# Fitting an antibody to a mixed charged and hydrophobic patch on an Actinomycetes protein

The difficulty with this site is that acidic side chains and an arginine sit among leucines, an alanine and a tryptophan on a largely helical surface. A binder has to cover the greasy parts while giving polar partners to any charges it shields from water. The target is an unannotated protein from an Actinomycetes bacterium, possibly just one domain of it, and the binder is an antibody Fv. All structures and outcomes here are model predictions, and none is an experimental measurement.

Target sequence: MIAMSRTATAALRLLGTRIELGRRALGWSIEDTAARLGVNPRTVRAIEHGAQTVSAGAVFAYADLVGVRLFGLEGDDLARAQRAGEDILALLPERTPAPLRTVLDDEPGF

Starting Fv: VH: EVQLVESGGGLVQPGGSLRLSCAASGFTFSSSFMHWVRQAPGKGLEWVASIYPPSGTTYYADSVKGRFTISADTSKNTAYLQMNSLRAEDTAVYYCARSDNPRYLPMDYWGQGTLVTVSS VL: DIQMTQSPSSLSASVGDRVTITCRASQSITNFLAWYQQKPGKAPKLLIYSRGTLYSGVPSRFSGSRSGTDFTLTISSLQPEDFATYYCQQLARWPFTFGQGTKVEIK

Predicted structure:
Amino acid sequence: MIAMSRTATAALRLLGTRIELGRRALGWSIEDTAARLGVNPRTVRAIEHGAQTVSAGAVFAYADLVGVRLFGLEGDDLARAQRAGEDILALLPERTPAPLRTVLDDEPGF
Amino acid sequence: EVQLVESGGGLVQPGGSLRLSCAASGFTFSSSFMHWVRQAPGKGLEWVASIYPPSGTTYYADSVKGRFTISADTSKNTAYLQMNSLRAEDTAVYYCARSDNPRYLPMDYWGQGTLVTVSS
Amino acid sequence: DIQMTQSPSSLSASVGDRVTITCRASQSITNFLAWYQQKPGKAPKLLIYSRGTLYSGVPSRFSGSRSGTDFTLTISSLQPEDFATYYCQQLARWPFTFGQGTKVEIK
């Protein structure tokens, strides 16, 4: 179990609260929501309460389902931001530049 | 390939009963909602009932609550609609449909329909 | 219950025309809406759902859009096989209500 900072705790609780508000705005019961997500109702409640034990995938799936914006983005904008992030990584070296010893390993001889 | 084949429709007198079947092939019920939707002659579509077979949870239109029962037999890959206390206004083509996308629940595949006529 | 109001109830159009059909929800359904096509004597077929997602095999001349509680189905260039009745359905809240339908007829 990871020790939670005050910021991390607040972020999980805030996301859980926004997700619950999204569910309520749609008029969904916990049971109907669980069916749509393919999880049990306990998992739905846990996400809404900001539990750290639920997978990030389940949390994001629920947020998206009820229309909670992630990273302040939605739809095509989120996909664009994700692709842009990958493009930035593609411009960086695959590895951190090696120490001088590693550079010397490129010389003839092994 | 997905197929849904309805059966069990026919002519029945008011107050009578019928059981409709929807035999599914090309997918299993493990992640799909199943629905019954009806269409009276010359009229639009009306949702009747739904079931989520993994949990057995059922939903009904107010017009059929207490008279109709939706069920599913996952071992036979078949959904059913037991219709009791039938009335003239229940006369319609009854379609079964599935929703394979559990999040948004569009009815992405429909059977051919079976006609139920309730008349004296 | 959420009421879905389609307009127009019917329209006449020629092959090649741009056709728009509107569906209004009586309360917010966010993007939980689907569009269906039904030809006489046949079952409905799914065209579009969610944020305007085309169902597999649906031609790209079909598109869907949303503004608040107003949803629009557009056929960019009407083809002979597109003469049919179109229904919207909300999928946010049980009961999953349909619009009354829009019949698209050849002119």

H: and L: mark the antibody's heavy and light chains, each numbered sequentially, and residues without a prefix belong to the target. Each design is made from, and compared with, the best one so far, called the template.

At the start, H:Phe33 and H:Tyr52 rest against Ala35, and H:Tyr59 meets Asp32. CDR-H3 and CDR-L3 converge on Arg36, L:Phe32 covers Leu26, Trp28 and Leu65, and L:Arg51 pairs with Asp64.

## The Asp32 contact and CDR-H3

The first design carries H:Y59E and is a poorer predicted binder. The tyrosine lies against Asp32 and hydrogen-bonds to it, whereas with glutamate the model cannot place the antibody reliably. Replacing a hydrogen-bond donor with a negative charge beside an aspartate is a likely cause.

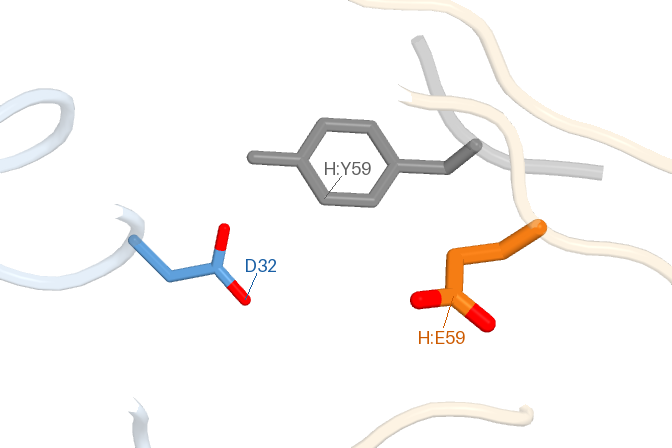
H:Y59E near target Asp32, with the old side chain in gray, the new one in orange and the target in blue. Each close-up shows one of several predicted models, with close polar atoms joined by dashes; the text counts only contacts that most of the models share.

H:N101D gives a better predicted binder. Neither asparagine nor aspartate keeps a steady hold on the target from this CDR-H3 position, so the contacts do not explain the gain. An effect on loop shape or overall charge is possible. H:Asp101 goes into the template.

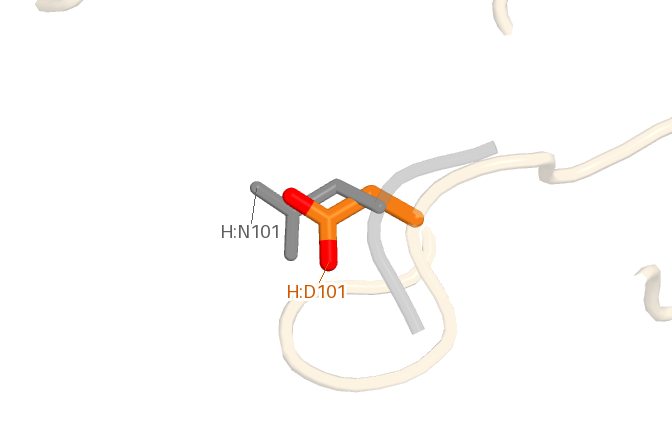
H:N101D, with no target residue close enough to draw.

## The light chain loops

With L:A92V, the design is a better predicted binder. The alanine in CDR-L3 contributes a backbone hydrogen bond to Trp28. Valine keeps it, adds a backbone hydrogen bond to Arg36 and nestles against Leu26. The small branched side chain probably fills hydrophobic space while settling the main chain against the target. L:Val92 is carried forward.

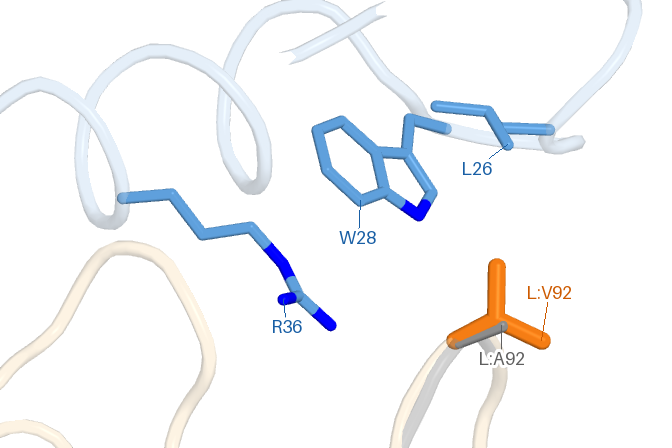
L:A92V with target Leu26, Trp28 and Arg36.

L:Y55H leaves predicted binding about the same. Neither ring makes a lasting target contact from this part of CDR-L2, which fits the indifference. The template keeps its tyrosine.

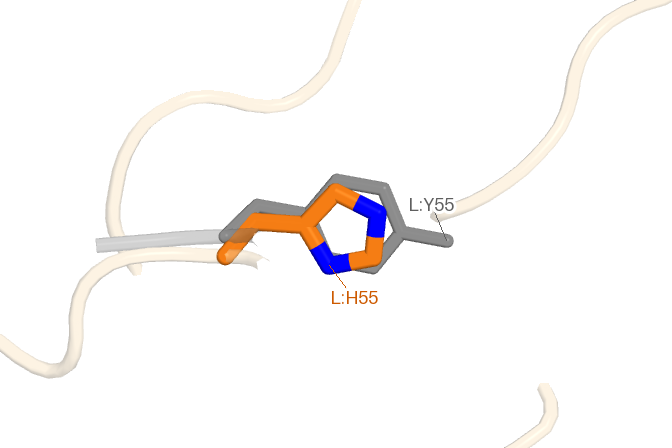
L:Y55H, with no target residue within drawing range.

## Around the Asp32 to Arg36 helix

H:Y59F makes a far poorer predicted binder. Removing just the hydroxyl eliminates the hydrogen bond to Asp32, and the remaining ring only grazes that residue. Other contacts shift too: L:Arg51 gives up its salt bridge with Asp64 while H:Arg103 forms one, H:Tyr104 leaves Leu65, and L:Arg93 comes against Gly27. Together with the glutamate result, this suggests that the hydroxyl helps position the whole antibody.

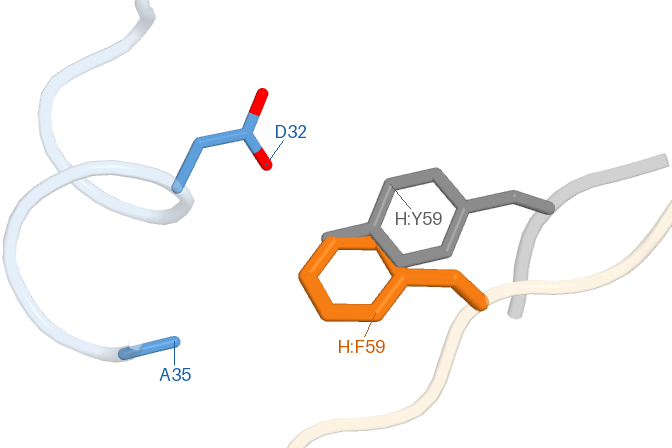
H:Y59F with target Asp32 and Ala35.

Pairing H:R103Y with L:R93N yields a far poorer predicted binder. H:Tyr103 retains the backbone hydrogen bond to Arg36 and adds packing with Ala61 and Leu65, but its neighbors H:Pro102 and H:Tyr104 come away from Arg36 and Leu65, respectively. L:Asn93 still hydrogen-bonds to the Leu26 backbone but lacks the arginine's packing against that leucine. Either mutation could be responsible, or both.

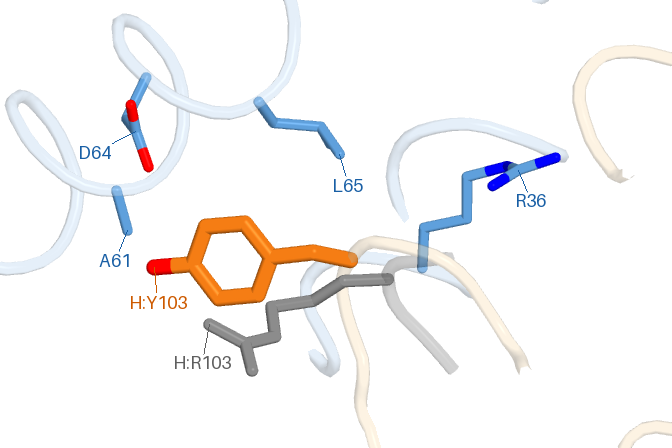
H:R103Y with target Arg36, Ala61, Asp64 and Leu65.

The H:T57S design is neither a better nor a poorer predicted binder. Threonine hydrogen-bonds to Glu31, while serine has no persistent contact despite also carrying a hydroxyl. That bond seems to be worth little, perhaps because water readily replaces it. The template is unchanged.

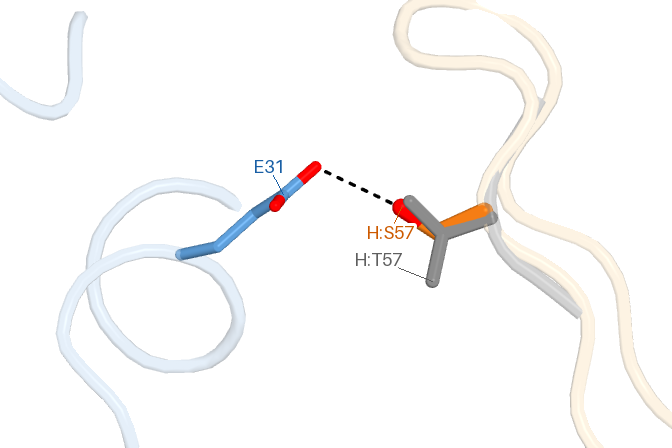
H:T57S beside target Glu31.

H:Y52L turns the template into a far poorer predicted binder. Both residues touch Ala35, so the contacts alone do not account for the drop. A flat aromatic ring may cover the helix surface, or brace nearby antibody residues, in a way that leucine cannot.

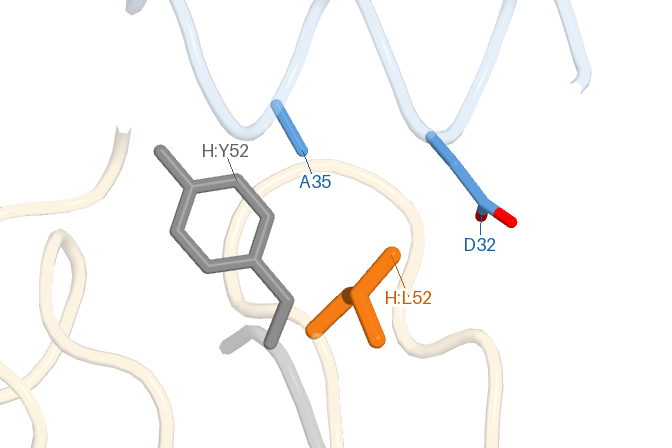
H:Y52L with target Asp32 and Ala35.

## The CDR3 loops and their surroundings

A design combining H:P102W and L:V92D is a far poorer predicted binder. In the template, the proline leans on Arg36, and the valine touches Leu26 while its backbone bonds to Trp28 and Arg36. After the change, no dependable binding arrangement emerges. Tryptophan adds bulk and removes a loop constraint, and aspartate brings charge to a hydrophobic contact, but their effects cannot be separated here.

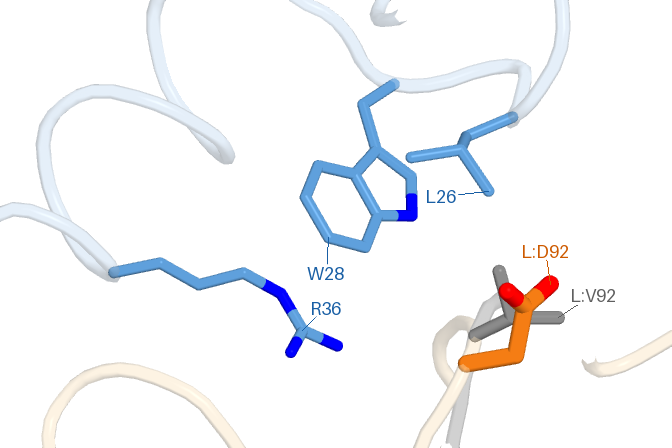
L:V92D with target Leu26, Trp28 and Arg36.

H:S99T and L:N31V together produce a better predicted binder. Neither position holds a steady target contact before or after, so the reason is unclear. Both new residues are beta-branched and might restrain their loops, CDR-H3 and CDR-L1, although neither can be credited individually. Both join the template.

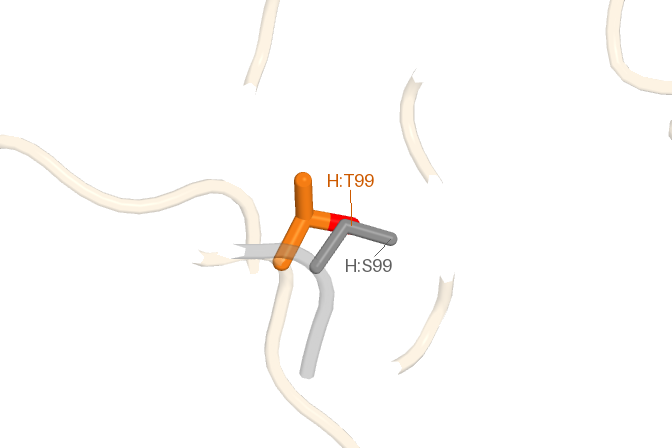
H:S99T, with no target residue near enough to show.

Putting H:Y59F with L:V92F gives a far poorer predicted binder. The template's contacts with Asp32, Leu26, Trp28 and Arg36 give way to a complex that the model cannot settle on. Phenylalanine may be too large for the valine's place, but H:Y59F was very damaging by itself, so this design says little about L:92.

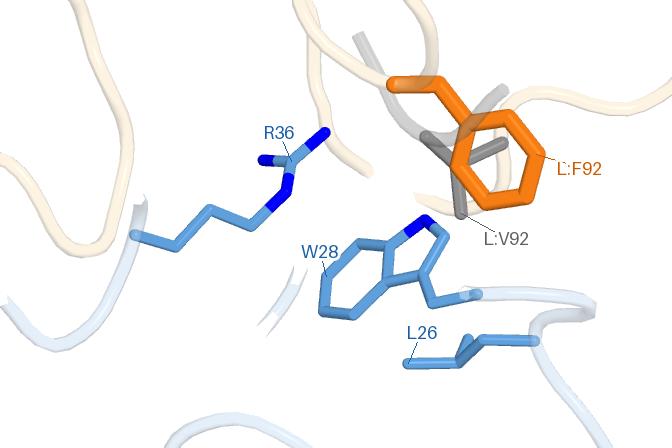
L:V92F with target Leu26, Trp28 and Arg36.

The combination of H:F33S and H:R103Y is a far poorer predicted binder. Serine gives up the phenylalanine's contact with Ala35. H:Tyr103 preserves the backbone bonds to Arg36, lies against Leu37 and Leu65, and hydrogen-bonds to Asp64 and to the backbones of Ala61 and Leu65. Meanwhile, packing is lost between H:Tyr59 and Asp32, H:Pro102 and Arg36, and H:Tyr104 and Leu65.

The last two losses also appear in the earlier H:R103Y design, hinting that tyrosine makes its contacts at its neighbors' expense. It is never tested alone, however, and the missing H:Phe33 ring could matter as much.

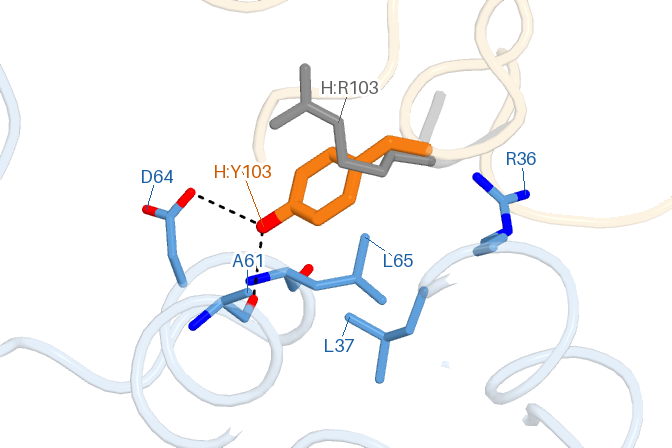
H:R103Y with target Arg36, Leu37, Ala61, Asp64 and Leu65.

L:F96P results in a poorer predicted binder. The phenylalanine only brushes Arg36, and proline makes no steady contact. This CDR-L3 position generally lies near the junction of the antibody chains, so the ring may matter more as support for the loops than as a direct contact.

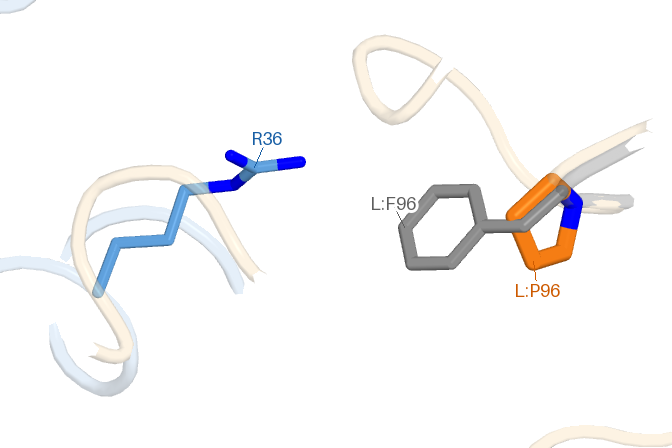
L:F96P near target Arg36.

With H:R103P, the antibody becomes a far poorer predicted binder. The arginine uses its main chain to hydrogen-bond with Arg36, including a link to the target's own backbone. Proline keeps a backbone bond to Arg36 and touches Leu65, but the backbone-to-backbone link disappears. Its lack of an amide hydrogen is a plausible cause, as is the stiffness of consecutive prolines.

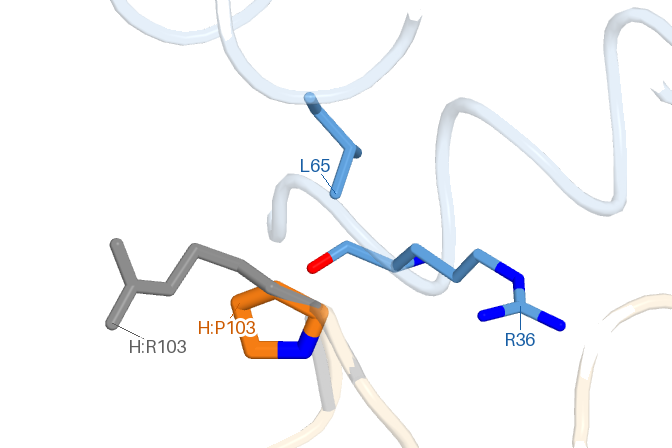
H:R103P with target Arg36 and Leu65.

H:P102E also comes out as a far poorer predicted binder. Proline sits against Arg36, whereas glutamate finds no stable contact, even with that opposite charge nearby. L:Arg51 also loses its hydrogen bond to the Asp64 backbone. The position appears to depend on proline's compact shape and restricted backbone, which would fit the tryptophan design as well.

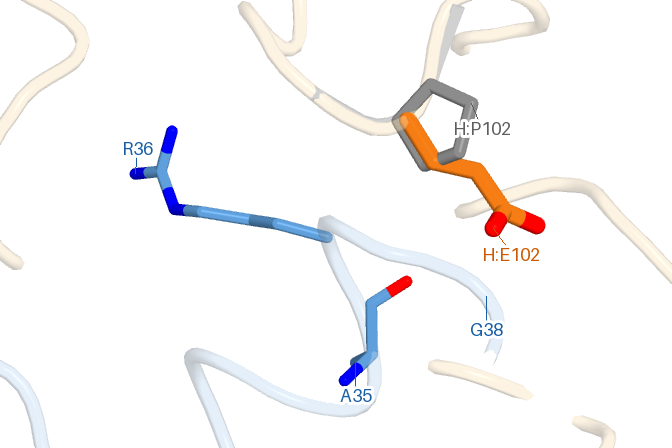
H:P102E with target Ala35, Arg36 and Gly38.

## The complete interface

The best design carries H:S99T, H:N101D, L:N31V and L:A92V. It is a far better predicted binder than the starting Fv, and its interface is modelled with confidence. Of these mutations, only L:A92V makes steady contact with the target.

Final Fv: VH: EVQLVESGGGLVQPGGSLRLSCAASGFTFSSSFMHWVRQAPGKGLEWVASIYPPSGTTYYADSVKGRFTISADTSKNTAYLQMNSLRAEDTAVYYCARTDDPRYLPMDYWGQGTLVTVSS VL: DIQMTQSPSSLSASVGDRVTITCRASQSITVFLAWYQQKPGKAPKLLIYSRGTLYSGVPSRFSGSRSGTDFTLTISSLQPEDFATYYCQQLVRWPFTFGQGTKVEIK

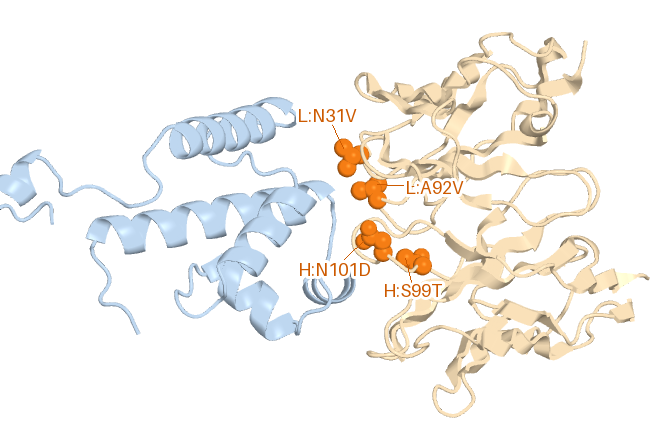
The final complex, with the target in pale blue, the antibody in pale orange and the side chains that differ from the start as orange spheres.

Along the target helix, the predictions favor tyrosine at H:59, with its hydroxyl bonded to Asp32, and aromatic cover for Ala35. The evidence for that cover is direct for H:Tyr52 and only suggestive for H:Phe33. Around Arg36, they favor main-chain hydrogen bonds from H:Arg103, L:Leu91 and L:Val92, with H:Pro102 and H:Leu105 packed alongside.

On the hydrophobic patch, the preferred design places a small branched side chain at L:92 against Leu26, which L:Arg93 also contacts. It keeps L:Phe32 over Leu26, Trp28 and Leu65, H:Tyr104 on Leu65 and L:Arg51 paired with Asp64, although those three antibody positions are never varied.

The predictions argue against glutamate or phenylalanine at H:59, leucine at H:52, glutamate at H:102, and proline at H:103 or L:96. They tolerate conservative changes at H:57 and L:55. Overall, they favor preserving the central contacts and refining the loop positions around them.